Biochemist: What is the starting design, and how does it sit? These are the sequences.

Target, an ATP-binding protein from Actinomycetes: MGPHGDSDSRAHPPPDGYLTRAGYALDGGPGCISDARHHATAFLDDARAAHHLTVSERARDLTELVVSELVTNALKYAPGPVLMELCVSTESVDVVVWDSDPTVPAALAFDPGRIGRHGMEIVRAVTTGLFVEQEPIGKRITARIALTGAPSLA

Starting minibinder, 87 residues: NREFRRLIRQLRRLRRRLARAKNLKELDEVKSEAFLIYWDYYQLSQREGSGSPDAKEVLRLLKEILQEYKKKRRREKKKEKKKKKKQ

Folding the sequences together gives this model.
Amino acid sequence: MGPHGDSDSRAHPPPDGYLTRAGYALDGGPGCISDARHHATAFLDDARAAHHLTVSERARDLTELVVSELVTNALKYAPGPVLMELCVSTESVDVVVWDSDPTVPAALAFDPGRIGRHGMEIVRAVTTGLFVEQEPIGKRITARIALTGAPSLA
Amino acid sequence: NREFRRLIRQLRRLRRRLARAKNLKELDEVKSEAFLIYWDYYQLSQREGSGSPDAKEVLRLLKEILQEYKKKRRREKKKEKKKKKKQ
């Protein structure tokens, strides 16, 4: 990890790189979060089939939850377009959400004292990495979710 | 390359539109378009890299447009607050 600037809080790419990735522009209207969840489910199904990945039911459920929470968060800060990218490696899926407001969510900096009630606290608890990066326009949040949750029987 | 230069032209047109914007709605439409142009840049840079002078110019223009947007939005918000109080 290099010097600590805005760009230095970036999510580290996985060691082997990404096997596949897909990007989505969400319009921020009604049904946008449901659409985002369906994109994530389809993405994981396609990645599993294409690359013979093990994707546990838990990983699927957590990915849908994380997508919902990150898109909800983006819409609170910046009504309008939300950009989402899904990137999968052999061991994890990254959910990346951009919005056009550079303000870091207070939930990442402040806990109002109730465990498990705040969406971003839930995301942090269920992911193996959670990163916030300022961008030339807006910000992006990356949540990394382990694909393994199934028994490791050959 | 030709695709980064297209984005530069789009941003120059958007900057002119920003200068002409008269209210918060028009300003926020400019911000939304800048954000979508940034998405195009991001996807292009994944394919082509981001080290070329044209790619760097796209980012420079985006940063300048955002700065101008923020300044103009603050002024426009103050104007709307003043009008509301005078009513």
């Amino acid at each position: 990890m290099g010097p600590h600037g805005d760009s230095d809080s970036r999510a580290h790419p996985p060691p082997d790189g990404y096997l596949t990735r897909a990007g989505y522009a969400l319009d921020g209207g009604p049904g946008c979060i449901s659409d985002a969840r369906h994109h994530a489910t389809a993405f994981l199904d396609d990645a599993r089939a294409a690359h013979h990945l093990t994707v546990s039911e838990r990983a699927r459920d957590l990915t849908e939850l994380v997508v919902s929470e990150l898109v909800t968060n983006a819409l609170k800060y910046a009504p309008g377009p939300v950009l989402m990218e899904l990137c999968v490696s052999t061991e994890s899926v990254d959910v990346v959400v951009w919005d056009s407001d550079p303000t870091v969510p207070a939930a990442l900096a402040f806990d109002p004292g109730r465990i498990g009630r705040h969406g971003m606290e839930i995301v942090r608890a269920v992911t193996t990495g959670l990163f916030v990066e300022q961008e030339p326009i807006g910000k992006r949040i990356t949540a990394r979710i382990a694909l393994t949750g199934a028994p490791s029987l050959a | 390359n030709r695709e980064f230069r297209r984005l530069i032209r789009q941003l120059r047109r958007l900057r002119r539109r920003l200068a002409r914007a008269k209210n918060l709605k028009e300003l926020d439409e400019v911000k939304s378009e800048a954000f979508l142009i940034y998405w195009d840049y991001y996807q292009l840079s994944q394919r082509e890299g981001s080290g070329s002078p044209d790619a760097k110019e796209v980012l420079r223009l985006l940063k300048e447009i955002l700065q101008e947007y923020k300044k103009k939005r603050r002024r426009e918000k103050k104007k709307e607050k003043k009008k509301k109080k005078k009513q």

Structural biologist: All structures and effects here are computed from a model of the interface, not measured. The binder's second helix lies across the target's strands and neighbouring loops. Its Phe35 nestles among target Pro81, Leu83, Trp98, Asp99, Ser100 and Ile137, with Trp39 and Tyr42 also against Trp98. Binder Lys31, Tyr38, Tyr42 and Gln46 hydrogen-bond to target Ser100, Glu135, Glu85 and Arg21, respectively. From the third helix, Leu59 and Leu66 reach target Pro136 and Ile137.

Biochemist: The first round puts Leu66Ile + Lys70Arg into the binder. What does that mean for binding?

Structural biologist: Predicted binding is enhanced, and this becomes the working design. Ile66 rests on target Ile137 as leucine does, Arg70 newly grazes target Pro102, and binder Lys31 loses its bond to the Ser100 backbone. These contacts don't readily explain the gain.

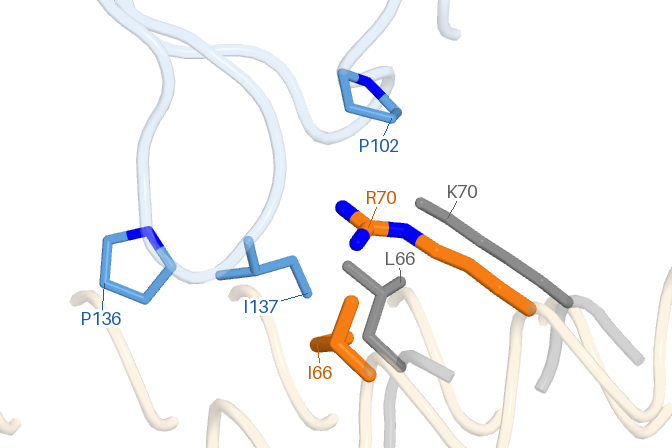
Leu66Ile + Lys70Arg near target Pro102, Pro136 and Ile137, with old side chains gray, new ones orange and target residues blue. The close-ups each come from a single predicted structure, whose polar contacts are dashed; the discussion ignores those that don't recur across predictions.

Biochemist: How does Lys31Thr + Arg70Ala affect the favourability of binding?

Structural biologist: It falls sharply in the prediction. Both edits shorten positively charged side chains, one lying against target Ser100, the other skimming Pro102. No reliable placement emerges, so the new contacts are unknown.

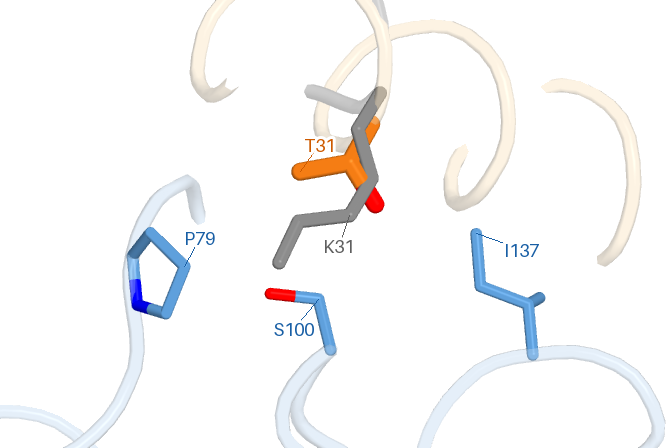
Lys31Thr with target Pro79, Ser100 and Ile137.

Biochemist: With Ala34Glu + Phe35Tyr, how does the binder compare with the working design?

Structural biologist: It is predicted to bind far worse. Glu34 presses on target Ile137, which alanine only brushes. Tyr35 bonds to the backbone of target Asp99 and Ser100 but leaves Pro81. A charge against a hydrophobic side chain, or a hydroxyl in a snug site, could be costly.

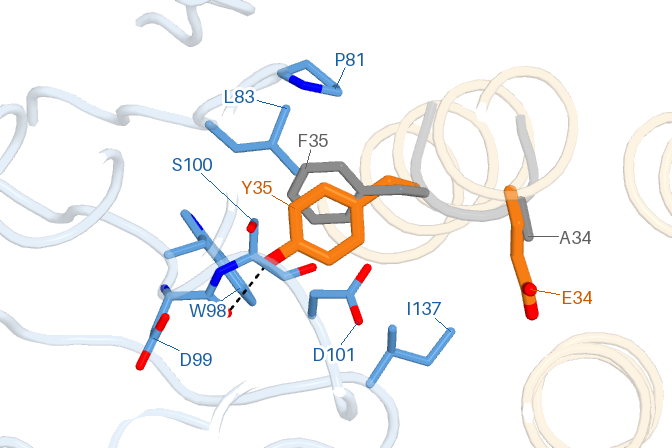
Ala34Glu + Phe35Tyr with target Pro81, Trp98, Asp99, Ser100 and Ile137.

Biochemist: Would Ala34Trp + Phe35Lys loosen its grip?

Structural biologist: Yes, the modelled grip loosens greatly. Trp34 covers target Ser100 and Ile137, while Lys35 abandons Leu83 and Trp98 to bond with the target backbone from Pro79 to Pro81. Binder Tyr38 and Gln46 also lose their hydrogen bonds. New polar contacts apparently cannot replace the aromatic packing.

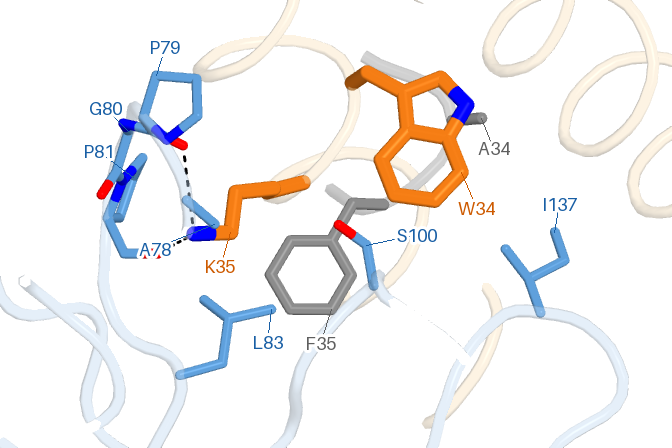
Ala34Trp + Phe35Lys with target Pro79, Gly80, Pro81, Ser100 and Ile137.

Biochemist: What is the consequence of Phe35Trp + Leu36Asn?

Structural biologist: Predicted binding is greatly reduced, and the binder has no dependable position. Tryptophan may be too large for phenylalanine's site, though asparagine also replaces a leucine lightly touching target Pro81 and Leu83.

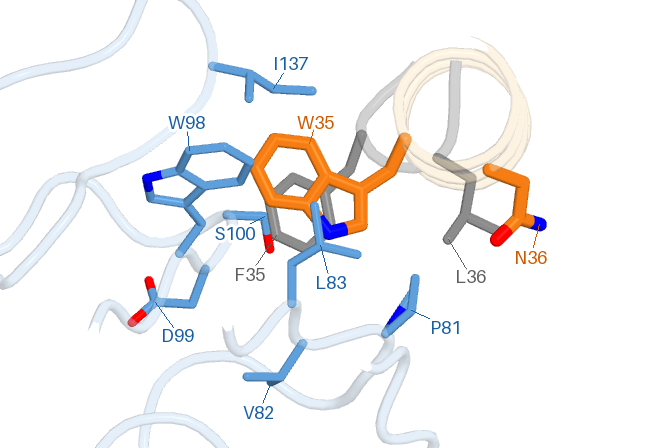
Phe35Trp + Leu36Asn with target Pro81, Leu83, Trp98 and Ile137.

Biochemist: Does Lys31Met + Trp39Met change how favourable binding is?

Structural biologist: Computed favourability drops steeply, and the binder shifts. Met31 adds target Pro81 and Ile137 to its Ser100 contact. Met39 keeps target Gly23 and Leu83 and gains Glu85, but loses Tyr24 and Trp98. Binder Tyr42 leaves Glu85 and Trp98 for target Arg140. The broad tryptophan ring may help hold the helix in place.

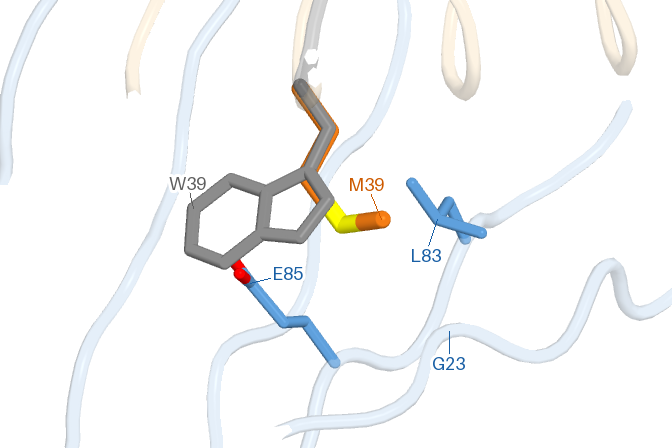
Trp39Met with target Gly23, Leu83 and Glu85, the old binder laid onto the new pose.

Biochemist: How does Phe35Ser + Leu36Phe measure up to the working design?

Structural biologist: It is expected to bind much worse, and the model cannot place it with confidence. Serine is too small to reproduce phenylalanine's packing on target Leu83 and Trp98, and a ring one position along apparently doesn't compensate.

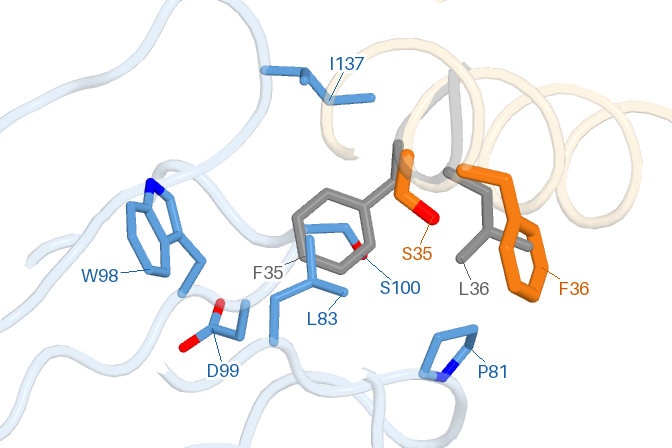
Phe35Ser + Leu36Phe laid onto the earlier design's pose, with target Pro81, Leu83 and Trp98.

Biochemist: Would the binder lose grip with Lys31Leu + Ala34Phe?

Structural biologist: Yes, its predicted hold is far weaker, again without a trustworthy pose. The edits remove a charge beside target Ser100 and add bulk beside Ile137, but which matters is unresolved.

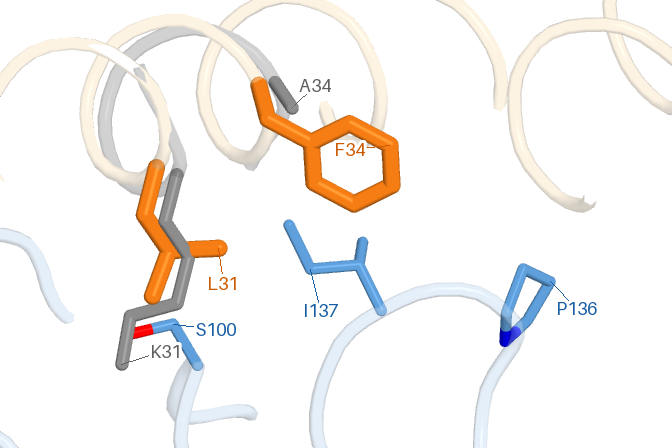
Lys31Leu + Ala34Phe laid onto the earlier design's pose, with target Ser100, Pro136 and Ile137.

Biochemist: What does Lys31Arg + Trp39Val do to binding?

Structural biologist: Modelled binding is much reduced. Arg31 keeps the charge but only skims target Pro79 and Ser100. Val39 retains target Leu83 and Trp98 without reaching Gly23 or Tyr24, and binder Tyr42 loses Glu85. As with methionine, a smaller residue at 39 may unsettle the tyrosine a turn away.

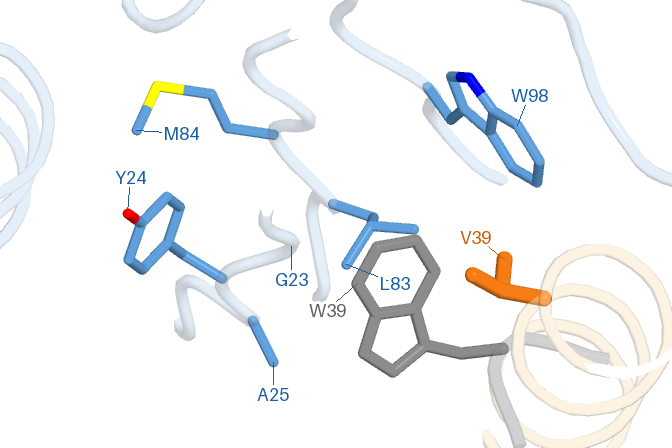
Trp39Val with target Gly23, Tyr24, Leu83 and Trp98.

Biochemist: Which way does favourability move with Lys31Tyr + Ala34Val?

Structural biologist: Far down, by prediction. Tyr31 adds target Ile137 to the Ser100 contact, while Val34 loses alanine's faint touch on Ile137. Further off, binder Gln46 lets go of target Arg21, and binder Lys63 of Pro136, suggesting a disturbed fit along the interface.

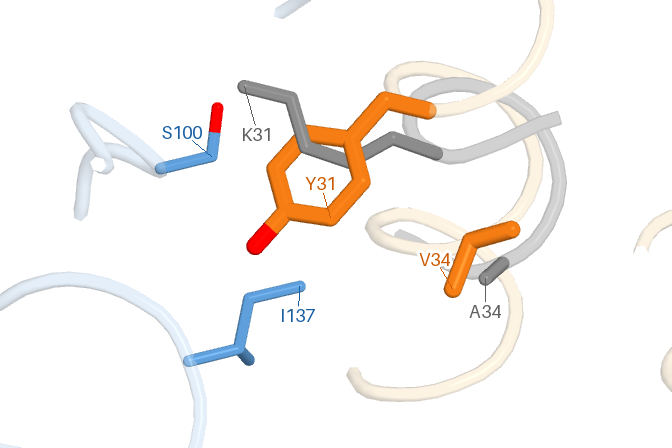
Lys31Tyr + Ala34Val with target Ser100 and Ile137.

Biochemist: How does Gln46Leu + Glu64Leu compare with the working design?

Structural biologist: It is predicted to bind better, and both edits are kept. Leu46 trades glutamine's hydrogen bond for packing against target Arg21, whose long hydrocarbon stem can suit a leucine. Position 64 has no lasting target contact either way, so Leu46 is the likelier contributor, though it isn't tested alone.

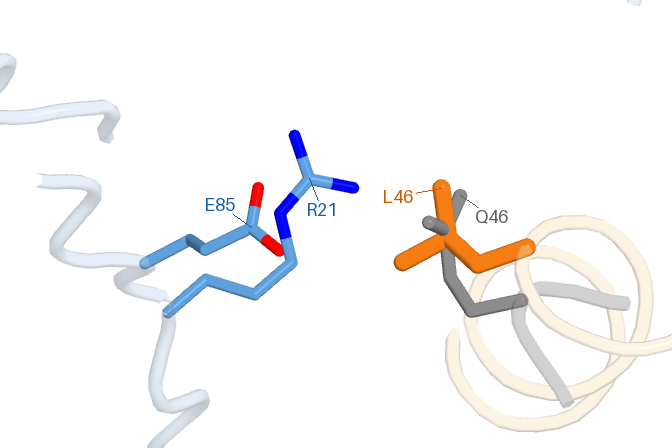
Gln46Leu with target Arg21 and Glu85.

Biochemist: Would Ile66Arg + Arg74Glu cost it grip?

Structural biologist: Yes, the computed grip loosens. Arg66 gives up isoleucine's packing on target Ile137, instead lying on Pro136 and bonding to the backbone of Glu135 and Pro136. Position 74 stays clear of the target, and binder Lys31 loses a bond to Ser100. Ile137 may prefer a hydrophobic partner.

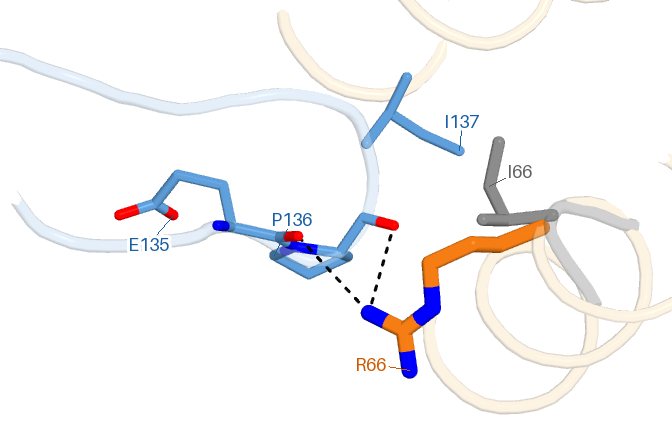
Ile66Arg with target Glu135, Pro136 and Ile137, the old binder laid onto the new pose.

Biochemist: What follows for binding from Tyr42His + Ile66Gln?

Structural biologist: Predicted binding is reduced. His42 still bonds to target Glu85 and touches Trp98, but loses tyrosine's packing against Glu85. Gln66 still meets target Ile137, with a more polar side chain. Either could weaken the fit.

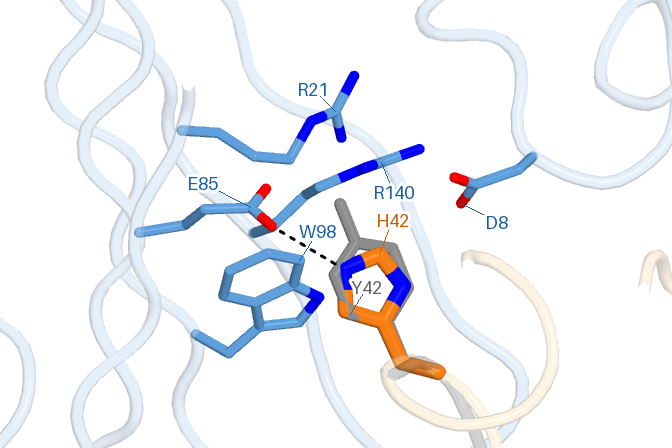
Tyr42His with target Arg21, Glu85, Trp98 and Arg140.

Biochemist: How is favourability affected by Leu46His + Leu59Tyr?

Structural biologist: It drops a long way in the model. His46 keeps the packing on target Arg21 and adds a hydrogen bond, while Tyr59 sits on target Pro136 as leucine does. The contacts don't account for the loss.

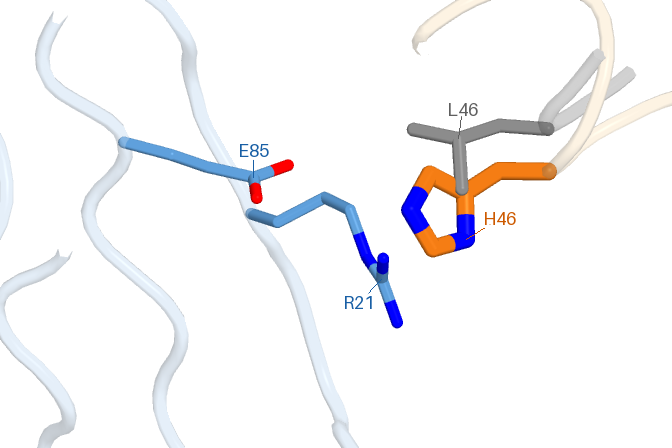
Leu46His with target Arg21 and Glu85.

Biochemist: Where does Ser32Asp + Tyr38Gln stand against the working design?

Structural biologist: It is expected to bind better, and both edits carry forward. Asp32 lies on target Pro81 like the serine. Tyr38's bond to target Glu135 and packing on Pro136 give way to Gln38 lying against Ile137 and bonding to its backbone, while binder Leu59 leaves Pro136. A slimmer amide may suit this loop, though Asp32 could contribute too.

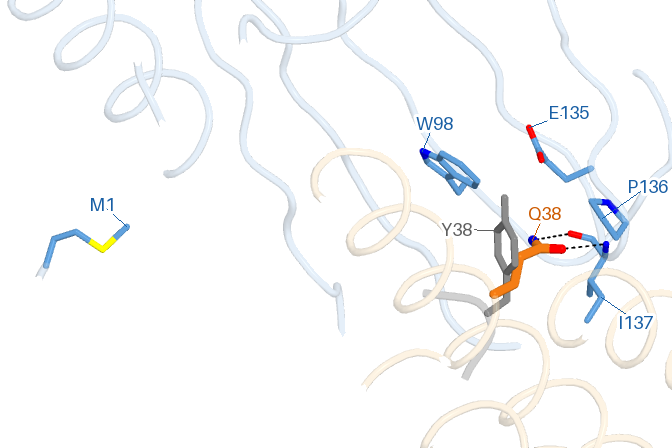
Tyr38Gln with target Glu135, Pro136 and Ile137.

Biochemist: Would Phe35Tyr + Tyr42Ala weaken its hold?

Structural biologist: Yes, the predicted hold weakens greatly. Tyr35 keeps phenylalanine's partners and adds backbone bonds to target Pro81, Trp98 and Asp99. Ala42 still touches Trp98 but forfeits the bonds tyrosine now makes to target Arg21 and Glu85, and binder Lys31 comes off Ser100. Losing Tyr42 is a plausible cause, but both variants with Tyr35 fare badly.

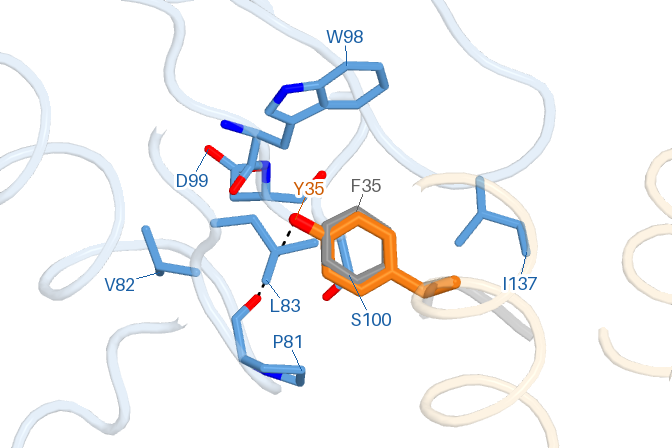
Phe35Tyr with target Pro81, Leu83, Trp98, Asp99 and Ile137.

Biochemist: Which design is best overall?

Structural biologist: The one carrying Ser32Asp + Tyr38Gln + Gln46Leu + Glu64Leu + Leu66Ile + Lys70Arg. It has a confidently modelled interface and is predicted to bind far better than the start.

Its sequence is: NREFRRLIRQLRRLRRRLARAKNLKELDEVKDEAFLIQWDYYQLSLREGSGSPDAKEVLRLLKLIIQEYRKKRRREKKKEKKKKKKQ

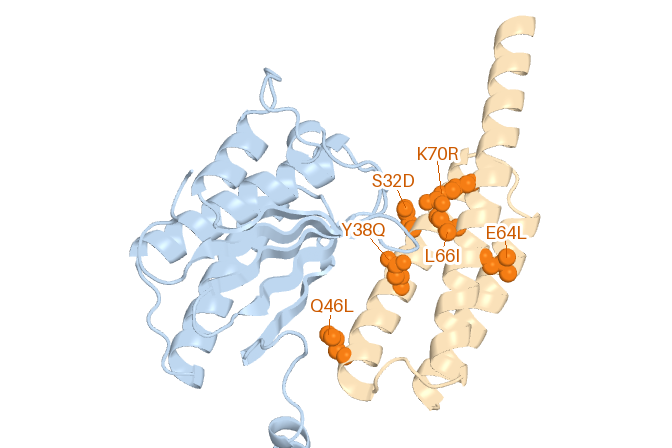
The whole final complex, with the target pale blue, the binder pale orange and side chains that differ from the start as orange spheres.

Biochemist: So what does this target want from a binder?

Structural biologist: The predictions favour an aromatic core on the second helix: Phe35 among target Pro81, Leu83, Trp98 and Ile137, Trp39 across Gly23, Leu83 and Trp98, and Tyr42 bonding to Glu85 and Arg21. Around that core they favour Lys31 bonding to target Ser100 and the Pro79 backbone, Asp32 beside Pro81, a small alanine at 34, and hydrophobic Leu46 on Arg21. Target Ile137 is well served by an amide at binder position 38 and a branched hydrophobic side chain at 66.

They argue against replacing Phe35 or Lys31, shrinking Trp39 or Tyr42, enlarging Ala34, or making position 66 polar. Because every edit comes paired with another, these preferences are inferences. Extra hydrogen bonds are no guarantee of stronger predicted binding, especially where packing is given up to make them.